Student: The target is a DUF6916 family protein from Bowmanella denitrificans. Where does the antibody Fv sit on it?

Tutor: It is modelled across several strands and their adjoining loops, a surface mixing hydrophobic and polar side chains.

Student: Here is the target sequence: MEKFTYDTLQQAIGKDVQVFEPDSDKQIAELKITKVTRPDKEDEEFESFSVLLLGKEEEHCGQGNYKLKSDAFGEAILFMCPHAVDKYQIVISRKKSE

And the starting Fv: VH: QVQLQQSGADLVRPGASVKLSCTASGFPIKYWEIHWVKQRPEQGLEWIGRIYLLKGSIKYAPKFQDKATLTADTSSNTAYLQLSSLTSEDTAVYYCGRSFMLDSWGQGTTLTVSS VL: DIVMTQSQKLMSTSVGDRVSITCKASQIVGHFLAWYQQKPGQSPKPLIYLGFFRHTGVPDRFTGSGSGTDFTLTINNVQSDDLADYFCLQVFSGPNTFGAGTKLELK

Co-folded model of the target and the binder:
């Protein structure tokens, strides 16, 4: 069951996300979901949306794949890109299951 | 303010080497990929490679594997592109850029290799 | 290497028109595609990242669309300030590769 969806994350704005390296159980950062957006024109074959997250400067994560945990979606390994020392984006682009 | 300030134009002879610099302000280069791009009017834009100090990772396009060397210095917040065995084909504008999506570009360095 | 093809090298248009600049990847790149604007004598400026997100400060008359292999940059209500070269970049698979560019000029 895939819980990292547009609808789930829209309801999760303001919730915390714990960040780990993919092969580690040591938490390296904690982020807060601040915004979830998607394109104005929906693609027929692909679901696409973006999640913006806010962190702390002293816990800055570089670009890469991370294990992300939250009560909102459970656990997922996702690519995350910083836009600033404290701001991040995750973009989802996946084929629709219809 | 995120800025990338590149070294000034350079005129060099064939066979020499050159080291171009890209100094970042507004962010620490350790935590971002720094990419390098070559631009020639007739051949367009070519990705040279990138350096990512946090992960200790350097990658080159195959075309530049034996031409370019990427380094960086966190104390000066500066990335470097060294080009060796220069030929007229190396005459170009060279850009540095931040992040895998190149969300910020330096102003470019014009390199002229003249026989 | 993934080849990025911009089939139109030069496009002529008028102020107020709608222009579509295309970019085709030789294989699927998902949404790992960006668009850049370059004016003569200047460095490239980011327009669109990850297929359809506008960079900060980019007017909403610039839109990115497409999926998989076929991507479009659309400029609505073209202004004289939009005279520039436009090129795409894929960052899905190394080496990263650029399209050859499309020059937009006004009639």
């Amino acid at each position: 069951m895939e819980k990292f969806t547009y609808d789930t994350l829209q309801q999760a704005i303001g919730k915390d996300v714990q960040v780990f390296e993919p092969d580690s159980d040591k938490q390296i950062a904690e982020l807060k979901i601040t915004k979830v957006t998607r394109p104005d024109k929906e693609d027929e074959e692909f679901e696409s949306f973006s999640v913006l997250l806010l962190g702390k400067e002293e816990e800055h994560c570089g670009q890469g794949n991370y294990k992300l945990k939250s009560d909102a979606f459970g656990e997922a390994i996702l690519f995350m890109c910083p836009h600033a020392v404290d701001k991040y984006q995750i973009v989802i682009s996946r084929k629709k299951s219809e | 303010q995120v800025q990338l300030q590149q070294s000034g134009a350079d005129l060099v002879r064939p066979g020499a080497s050159v080291k171009l610099s890209c100094t970042a302000s507004g962010f620490p280069i350790k935590y971002w990929e720094i990419h390098w791009v070559k631009q020639r009017p007739e051949q367009g834009l070519e990705w040279i490679g990138r350096i990512y100090l946090l992960k200790g990772s350097i990658k080159y396009a195959p075309k530049f594997q034996d031409k370019a060397t990427l380094t960086a210095d966190t104390s000066s917040n500066t990335a470097y592109l060294q080009l060796s065995s220069l030929t007229s084909e190396d005459t170009a504008v060279y850009y540095c850029g931040r992040s895998f999506m190149l969300d910020s570009w330096g102003q470019g360095t014009t390199l002229t290799v003249s026989s | 290497d993934i080849v990025m093809t911009q089939s139109q090298k030069l496009m002529s248009t008028s102020v107020g028109d709608r222009v579509s600049i295309t970019c085709k990847a030789s294989q699927i790149v998902g949404h790992f595609l960006a668009w850049y604007q370059q004016k003569p004598g200047q460095s490239p400026k980011p327009l669109i990242y990850l297929g359809f997100f506008r960079h900060t400060g980019v007017p909403d008359r610039f839109t990115g669309s497409g999926s998989g292999t076929d991507f479009t940059l659309t400029i609505n209500n073209v202004q004289s300030d939009d005279l520039a070269d436009y090129f795409c970049l894929q960052v899905f698979s190394g080496p990263n590769t650029f399209g050859a560019g499309t020059k937009l000029e006004l009639k």

Tutor: Binder residues are marked HC or LC, for heavy or light chain, and numbered sequentially along each chain. All structures and binding effects are computed, reflecting a model's assessment of the interface rather than measurements.

Student: What comes of HC lysine 55 to proline with HC phenylalanine 100 to tyrosine?

Tutor: A large predicted loss, with no reliable placement of the antibody. Originally, HC Lys55 in CDR-H2 forms a salt bridge with target Glu21, and HC Phe100 in CDR-H3 rests against target Gln63, Phe79 and Cys81. Either mutation could be responsible.

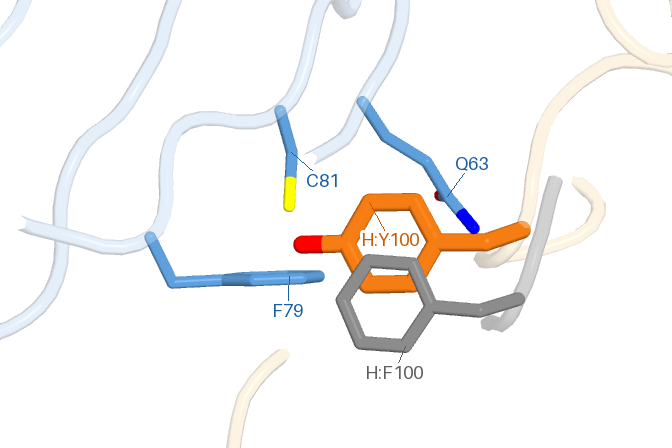
HC phenylalanine 100 to tyrosine, with the old side chain gray, the new one orange, and target Gln63, Phe79 and Cys81 blue. In every panel, a dashed line is a polar contact in that particular model; the text follows the consensus of the predictions, so the two can differ.

Student: And HC glutamate 33 to leucine with LC histidine 31 to serine?

Tutor: That variant underperforms in silico, and its pose is uncertain. In the starting design, these positions hydrogen-bond to target Gln63 and Ser93, respectively. Leucine's side chain cannot do that, and serine may be too short.

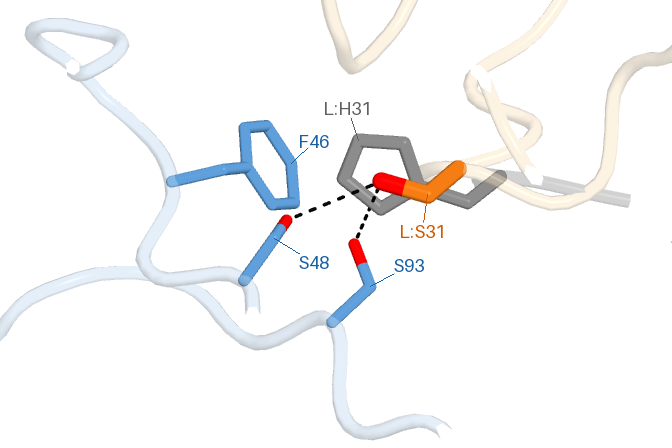
LC histidine 31 to serine, beside target Phe46, Ser48 and Ser93.

Student: What about HC tyrosine 31 to leucine, in CDR-H1?

Tutor: It is predicted to boost binding greatly and becomes the current lead. Both residues touch target His60, while LC His31 trades its hydrogen bond to target Ser93 for contact with target Val91. The smaller leucine may fit better, but the contacts hardly explain so large a gain.

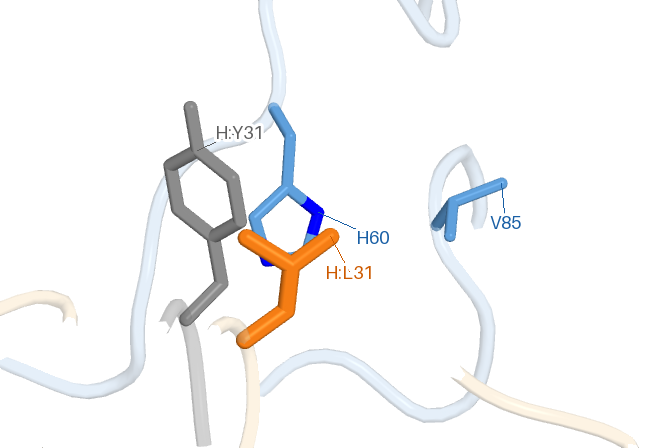
HC tyrosine 31 to leucine, near target His60 and Val85.

Student: HC serine 99 to glycine?

Tutor: The variant is less likely to bind, by the model. Neither residue touches the target consistently, and HC Trp32 even gains contact with target His83. Contacts leave this unexplained, though glycine might loosen CDR-H3.

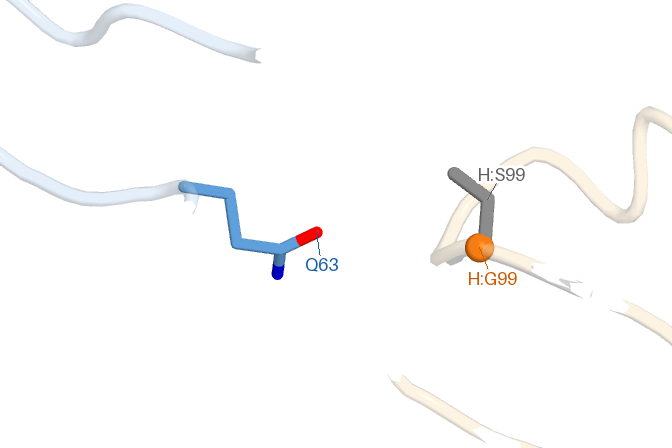
HC serine 99 to glycine, with target Gln63.

Student: How about HC tyrosine 52 to glutamine, HC phenylalanine 100 to arginine, LC histidine 31 to asparagine and LC tyrosine 49 to tryptophan?

Tutor: Together they are predicted to diminish binding sharply, leaving no trustworthy pose. In the current lead, HC Tyr52 hydrogen-bonds to the backbone of target Gln63, and LC Tyr49 to target Gln89. Both bonds are at risk, and arginine would bring charge to the hydrophobic patch around target Phe79.

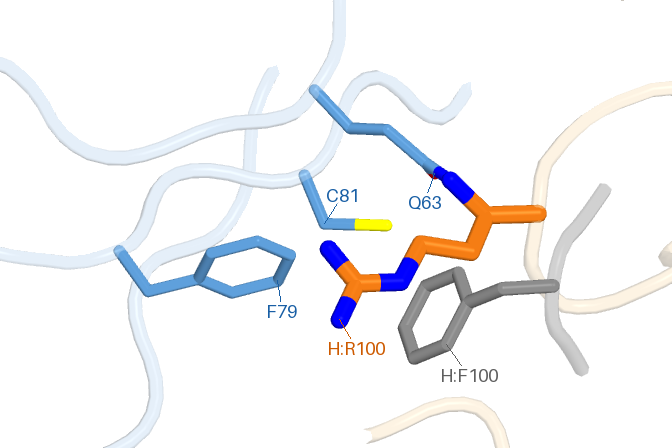
HC phenylalanine 100 to arginine, beside target Gln63, Phe79 and Cys81.

Student: LC phenylalanine 32 to aspartate with LC phenylalanine 53 to leucine?

Tutor: A predicted loss. Aspartate gives up the contact that LC Phe32 makes with target Phe79, while leucine keeps target Ser50 but loses Val91. Reduced hydrophobic packing is a plausible cause, although LC Phe52 picks up target Arg38 and Phe49.

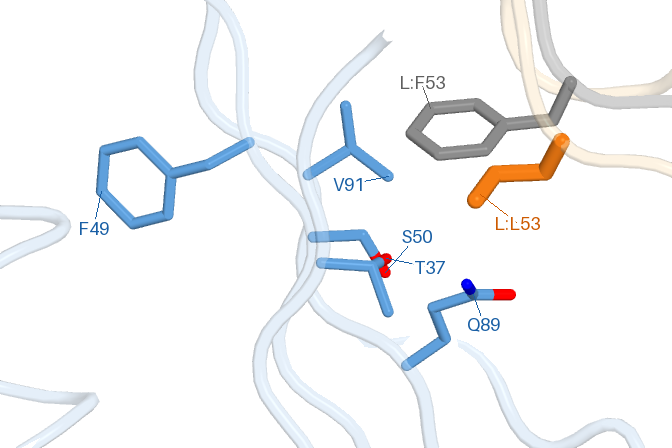
LC phenylalanine 53 to leucine, near target Ser50, Gln89 and Val91.

Student: Take HC leucine 31 to isoleucine, HC leucine 54 to methionine, HC phenylalanine 100 to histidine and LC leucine 50 to alanine.

Tutor: This variant underperforms badly in silico and cannot be placed with confidence. Histidine is more polar than the ring it replaces, and alanine may not reach target Val91 as LC Leu50 does, but the effects cannot be separated.

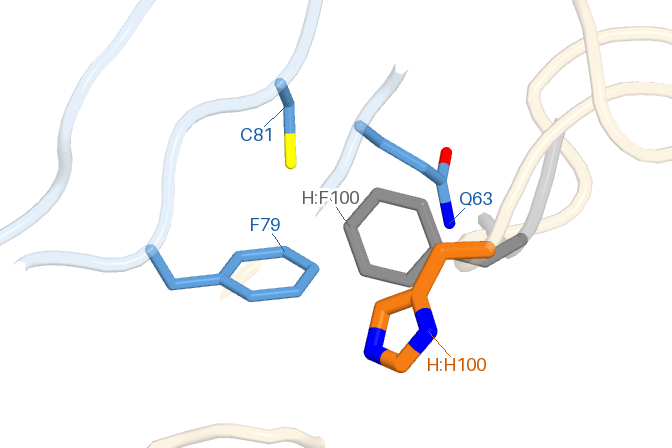
HC phenylalanine 100 to histidine, beside target Gln63, Phe79 and Cys81.

Student: In CDR-L2, what of LC phenylalanine 52 to tryptophan with LC phenylalanine 53 to asparagine?

Tutor: The pair outperforms in silico and is carried forward. LC Phe52 touches target Pro39 and Ser48; the larger tryptophan also covers Arg38, Phe49, Ser50 and Val91, and hydrogen-bonds to Ser93. LC Asn53 gives up target Ser50, keeps Val91 and adds a hydrogen bond to Gln89. The broader coverage of the strands may help.

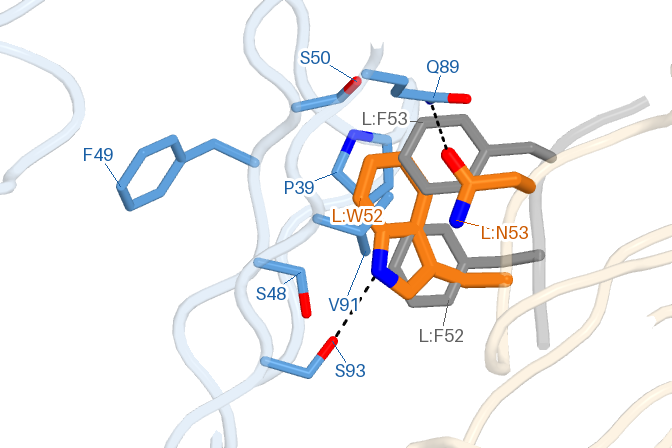
LC phenylalanine 52 to tryptophan and phenylalanine 53 to asparagine, with target Pro39, Ser48, Gln89, Val91 and Ser93.

Student: LC glycine 94 to leucine with LC asparagine 96 to tyrosine?

Tutor: Predicted binding is essentially unchanged, so the current lead stays. Neither CDR-L3 position engages the target steadily, before or after. LC Trp52 loses its hydrogen bond to target Ser93, suggesting that bond is dispensable.

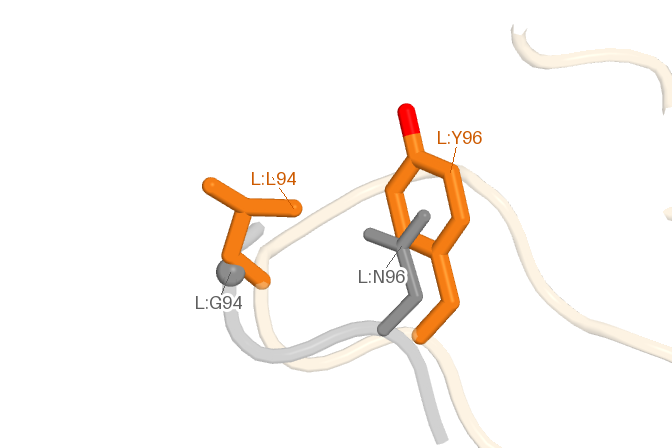
LC glycine 94 to leucine and asparagine 96 to tyrosine, with no target residue close enough to draw.

Student: And LC tryptophan 52 to phenylalanine with LC asparagine 53 to leucine?

Tutor: That is predicted to diminish binding. The smaller ring loses target Arg38, Ser50 and Ser93, while leucine touches target Ser50 instead of Gln89 and Val91.

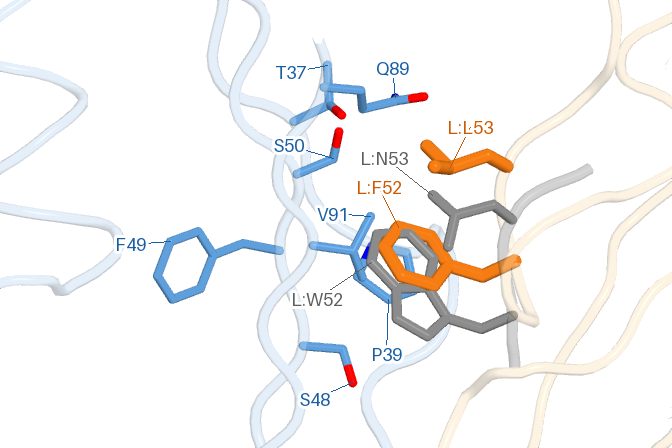
LC tryptophan 52 to phenylalanine and asparagine 53 to leucine, near target Pro39, Ser50, Gln89 and Val91.

Student: HC phenylalanine 100 to aspartate with LC histidine 31 to leucine?

Tutor: Far less likely to bind, by the model. Aspartate hydrogen-bonds to target Gln63 but abandons Phe79 and Cys81, and HC Glu33 loses its hold on target Gln63. Leucine still touches target Val91 and Ser93, without histidine's bond to the Val91 backbone. Uncovering the hydrophobic patch probably contributes.

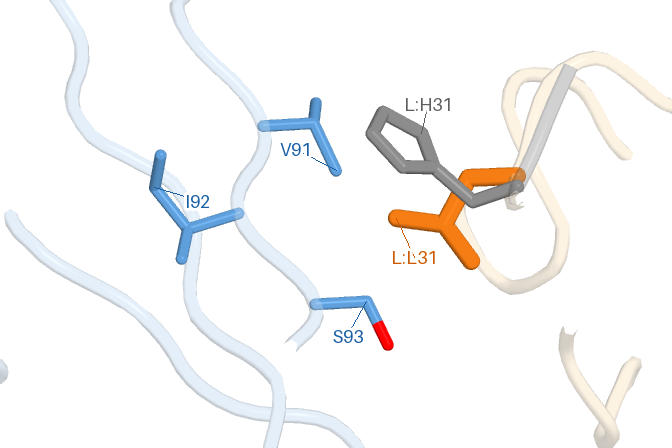
LC histidine 31 to leucine, beside target Val91, Ile92 and Ser93.

Student: What about HC leucine 31 to isoleucine with HC glutamate 33 to leucine?

Tutor: The predicted loss is large. Isoleucine retains target His60, but HC Leu33 touches target Gln63 without glutamate's hydrogen bond. HC Trp32 also loses its bond to the backbone of target Pro82. Missing polar contacts or isoleucine's different branching could matter.

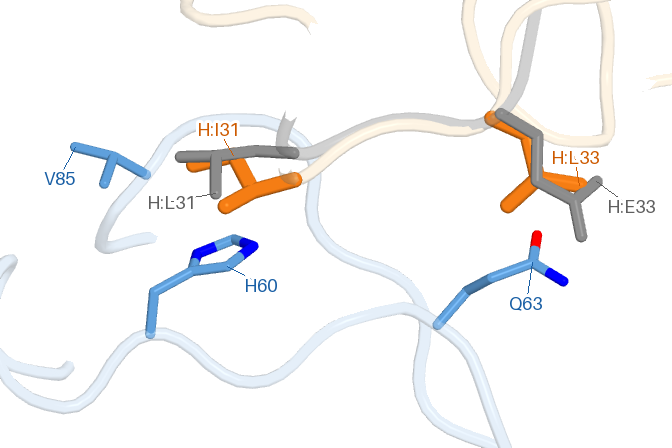
HC leucine 31 to isoleucine and glutamate 33 to leucine, with target His60, Gln63 and Val85.

Student: Consider HC serine 99 to isoleucine, HC phenylalanine 100 to aspartate, LC phenylalanine 32 to methionine and LC tyrosine 49 to arginine.

Tutor: They underperform severely in silico. Methionine keeps target Phe79, the framework arginine hydrogen-bonds to target His83 and Gln89, and isoleucine only grazes the surface. Aspartate again forfeits target Phe79 and Cys81, and HC Glu33 loses its bond to target Gln63, which may outweigh the additions.

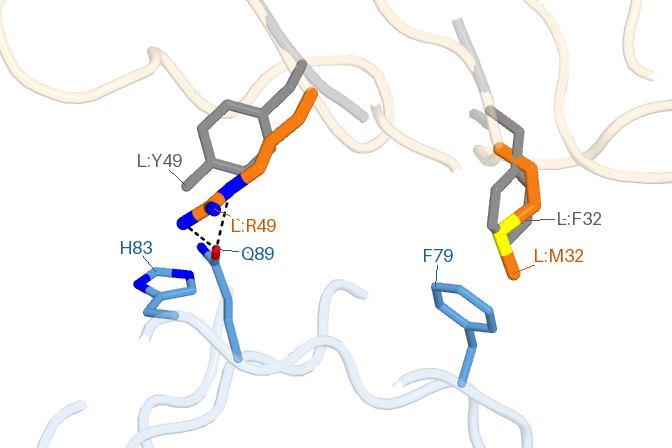
LC tyrosine 49 to arginine and phenylalanine 32 to methionine, near target Phe79, His83 and Gln89.

Student: And HC tryptophan 32 to phenylalanine, HC serine 99 to arginine, HC methionine 101 to isoleucine and LC glycine 94 to leucine?

Tutor: A predicted gain, and all join the current lead. Unlike serine, HC Arg99 reaches target His83 and hydrogen-bonds to the Pro82 backbone, a bond previously supplied by HC Trp32. HC Phe32 lies along target Pro82 through Val85, and HC Arg98 gains a bond to the target's His83 backbone. The other mutated residues make no lasting contact. A better grip on this stretch may explain it, but no single mutation earns the credit.

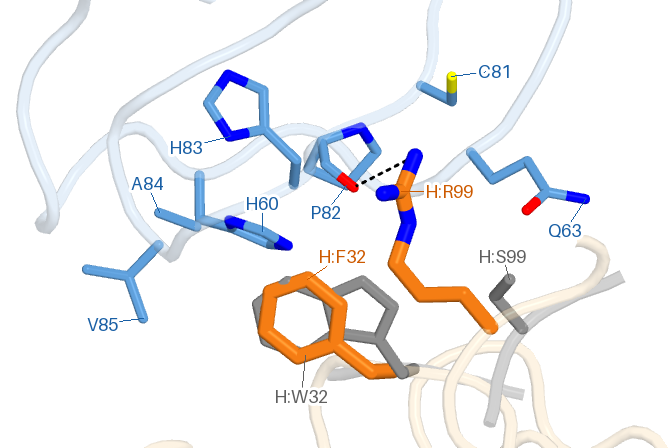
HC tryptophan 32 to phenylalanine and serine 99 to arginine, with target Pro82, His83, Ala84 and Val85.

Student: HC leucine 31 to glutamate with LC phenylalanine 32 to tyrosine?

Tutor: These are predicted to diminish binding greatly. Glutamate leaves target His60 for Val85 and sits near the similarly negative target Glu57. Tyrosine keeps target Phe79 and adds backbone hydrogen bonds there and at Val91, so repulsion is the likelier culprit, though unproven.

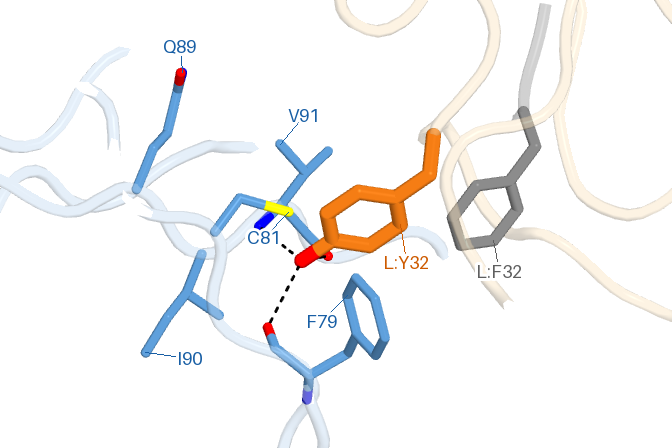
LC phenylalanine 32 to tyrosine, beside target Phe79, Cys81 and Val91.

Student: What does LC asparagine 53 to leucine do alone?

Tutor: It performs about equally in silico, and asparagine stays. A hydrogen bond to target Gln89 gives way to contact with Val91. This suggests the earlier loss with LC Phe52 and Leu53 comes mainly from removing tryptophan, although the surrounding design differs.

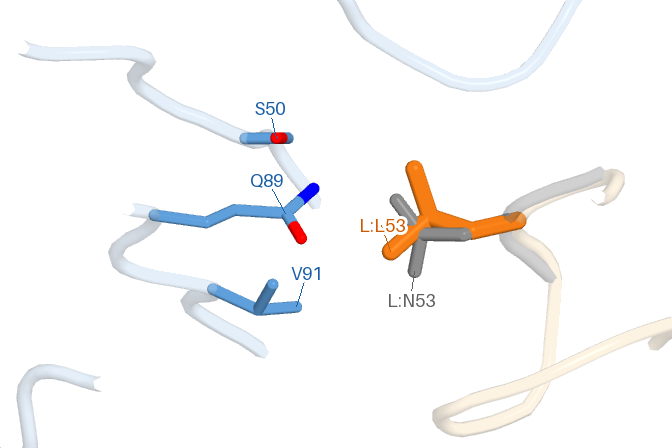
LC asparagine 53 to leucine, near target Ser50, Gln89 and Val91.

Student: Which design is best overall?

Tutor: The current lead, which far outperforms the start in silico. It carries HC Leu31, Phe32, Arg99 and Ile101, with LC Trp52, Asn53 and Leu94: VH: QVQLQQSGADLVRPGASVKLSCTASGFPIKLFEIHWVKQRPEQGLEWIGRIYLLKGSIKYAPKFQDKATLTADTSSNTAYLQLSSLTSEDTAVYYCGRRFILDSWGQGTTLTVSS VL: DIVMTQSQKLMSTSVGDRVSITCKASQIVGHFLAWYQQKPGQSPKPLIYLGWNRHTGVPDRFTGSGSGTDFTLTINNVQSDDLADYFCLQVFSLPNTFGAGTKLELK

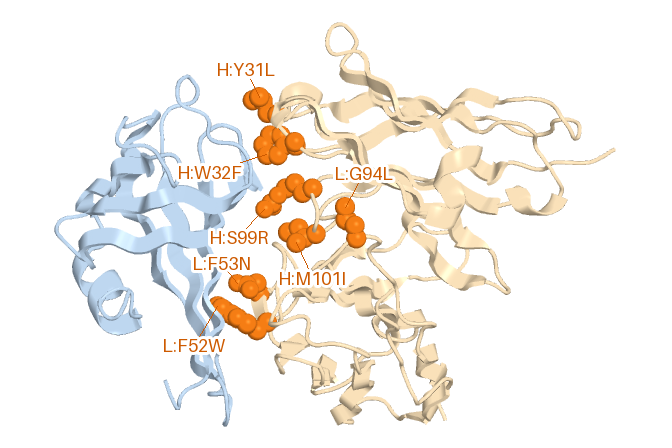
The final complex, with the target pale blue, the binder pale orange and side chains differing from the start as orange spheres.

Student: So what does this target want?

Tutor: The predictions favor aromatic rings at HC 100 and LC 32 against target Phe79, tryptophan at LC 52 across the strands, and leucine at HC 31 beside target His60. Around these, they favor hydrogen bonds from HC Glu33 and Tyr52 to target Gln63, from LC Tyr49 to target Gln89, and from HC Arg99 and Arg98 to the target backbone at Pro82 and His83, with HC Phe32 alongside. LC 53 accepts asparagine or leucine.

Avoid glycine at HC 99 and, more tentatively because these come in combinations, negative charge at HC 31, leucine at HC 33, and more polar or charged replacements for HC Phe100.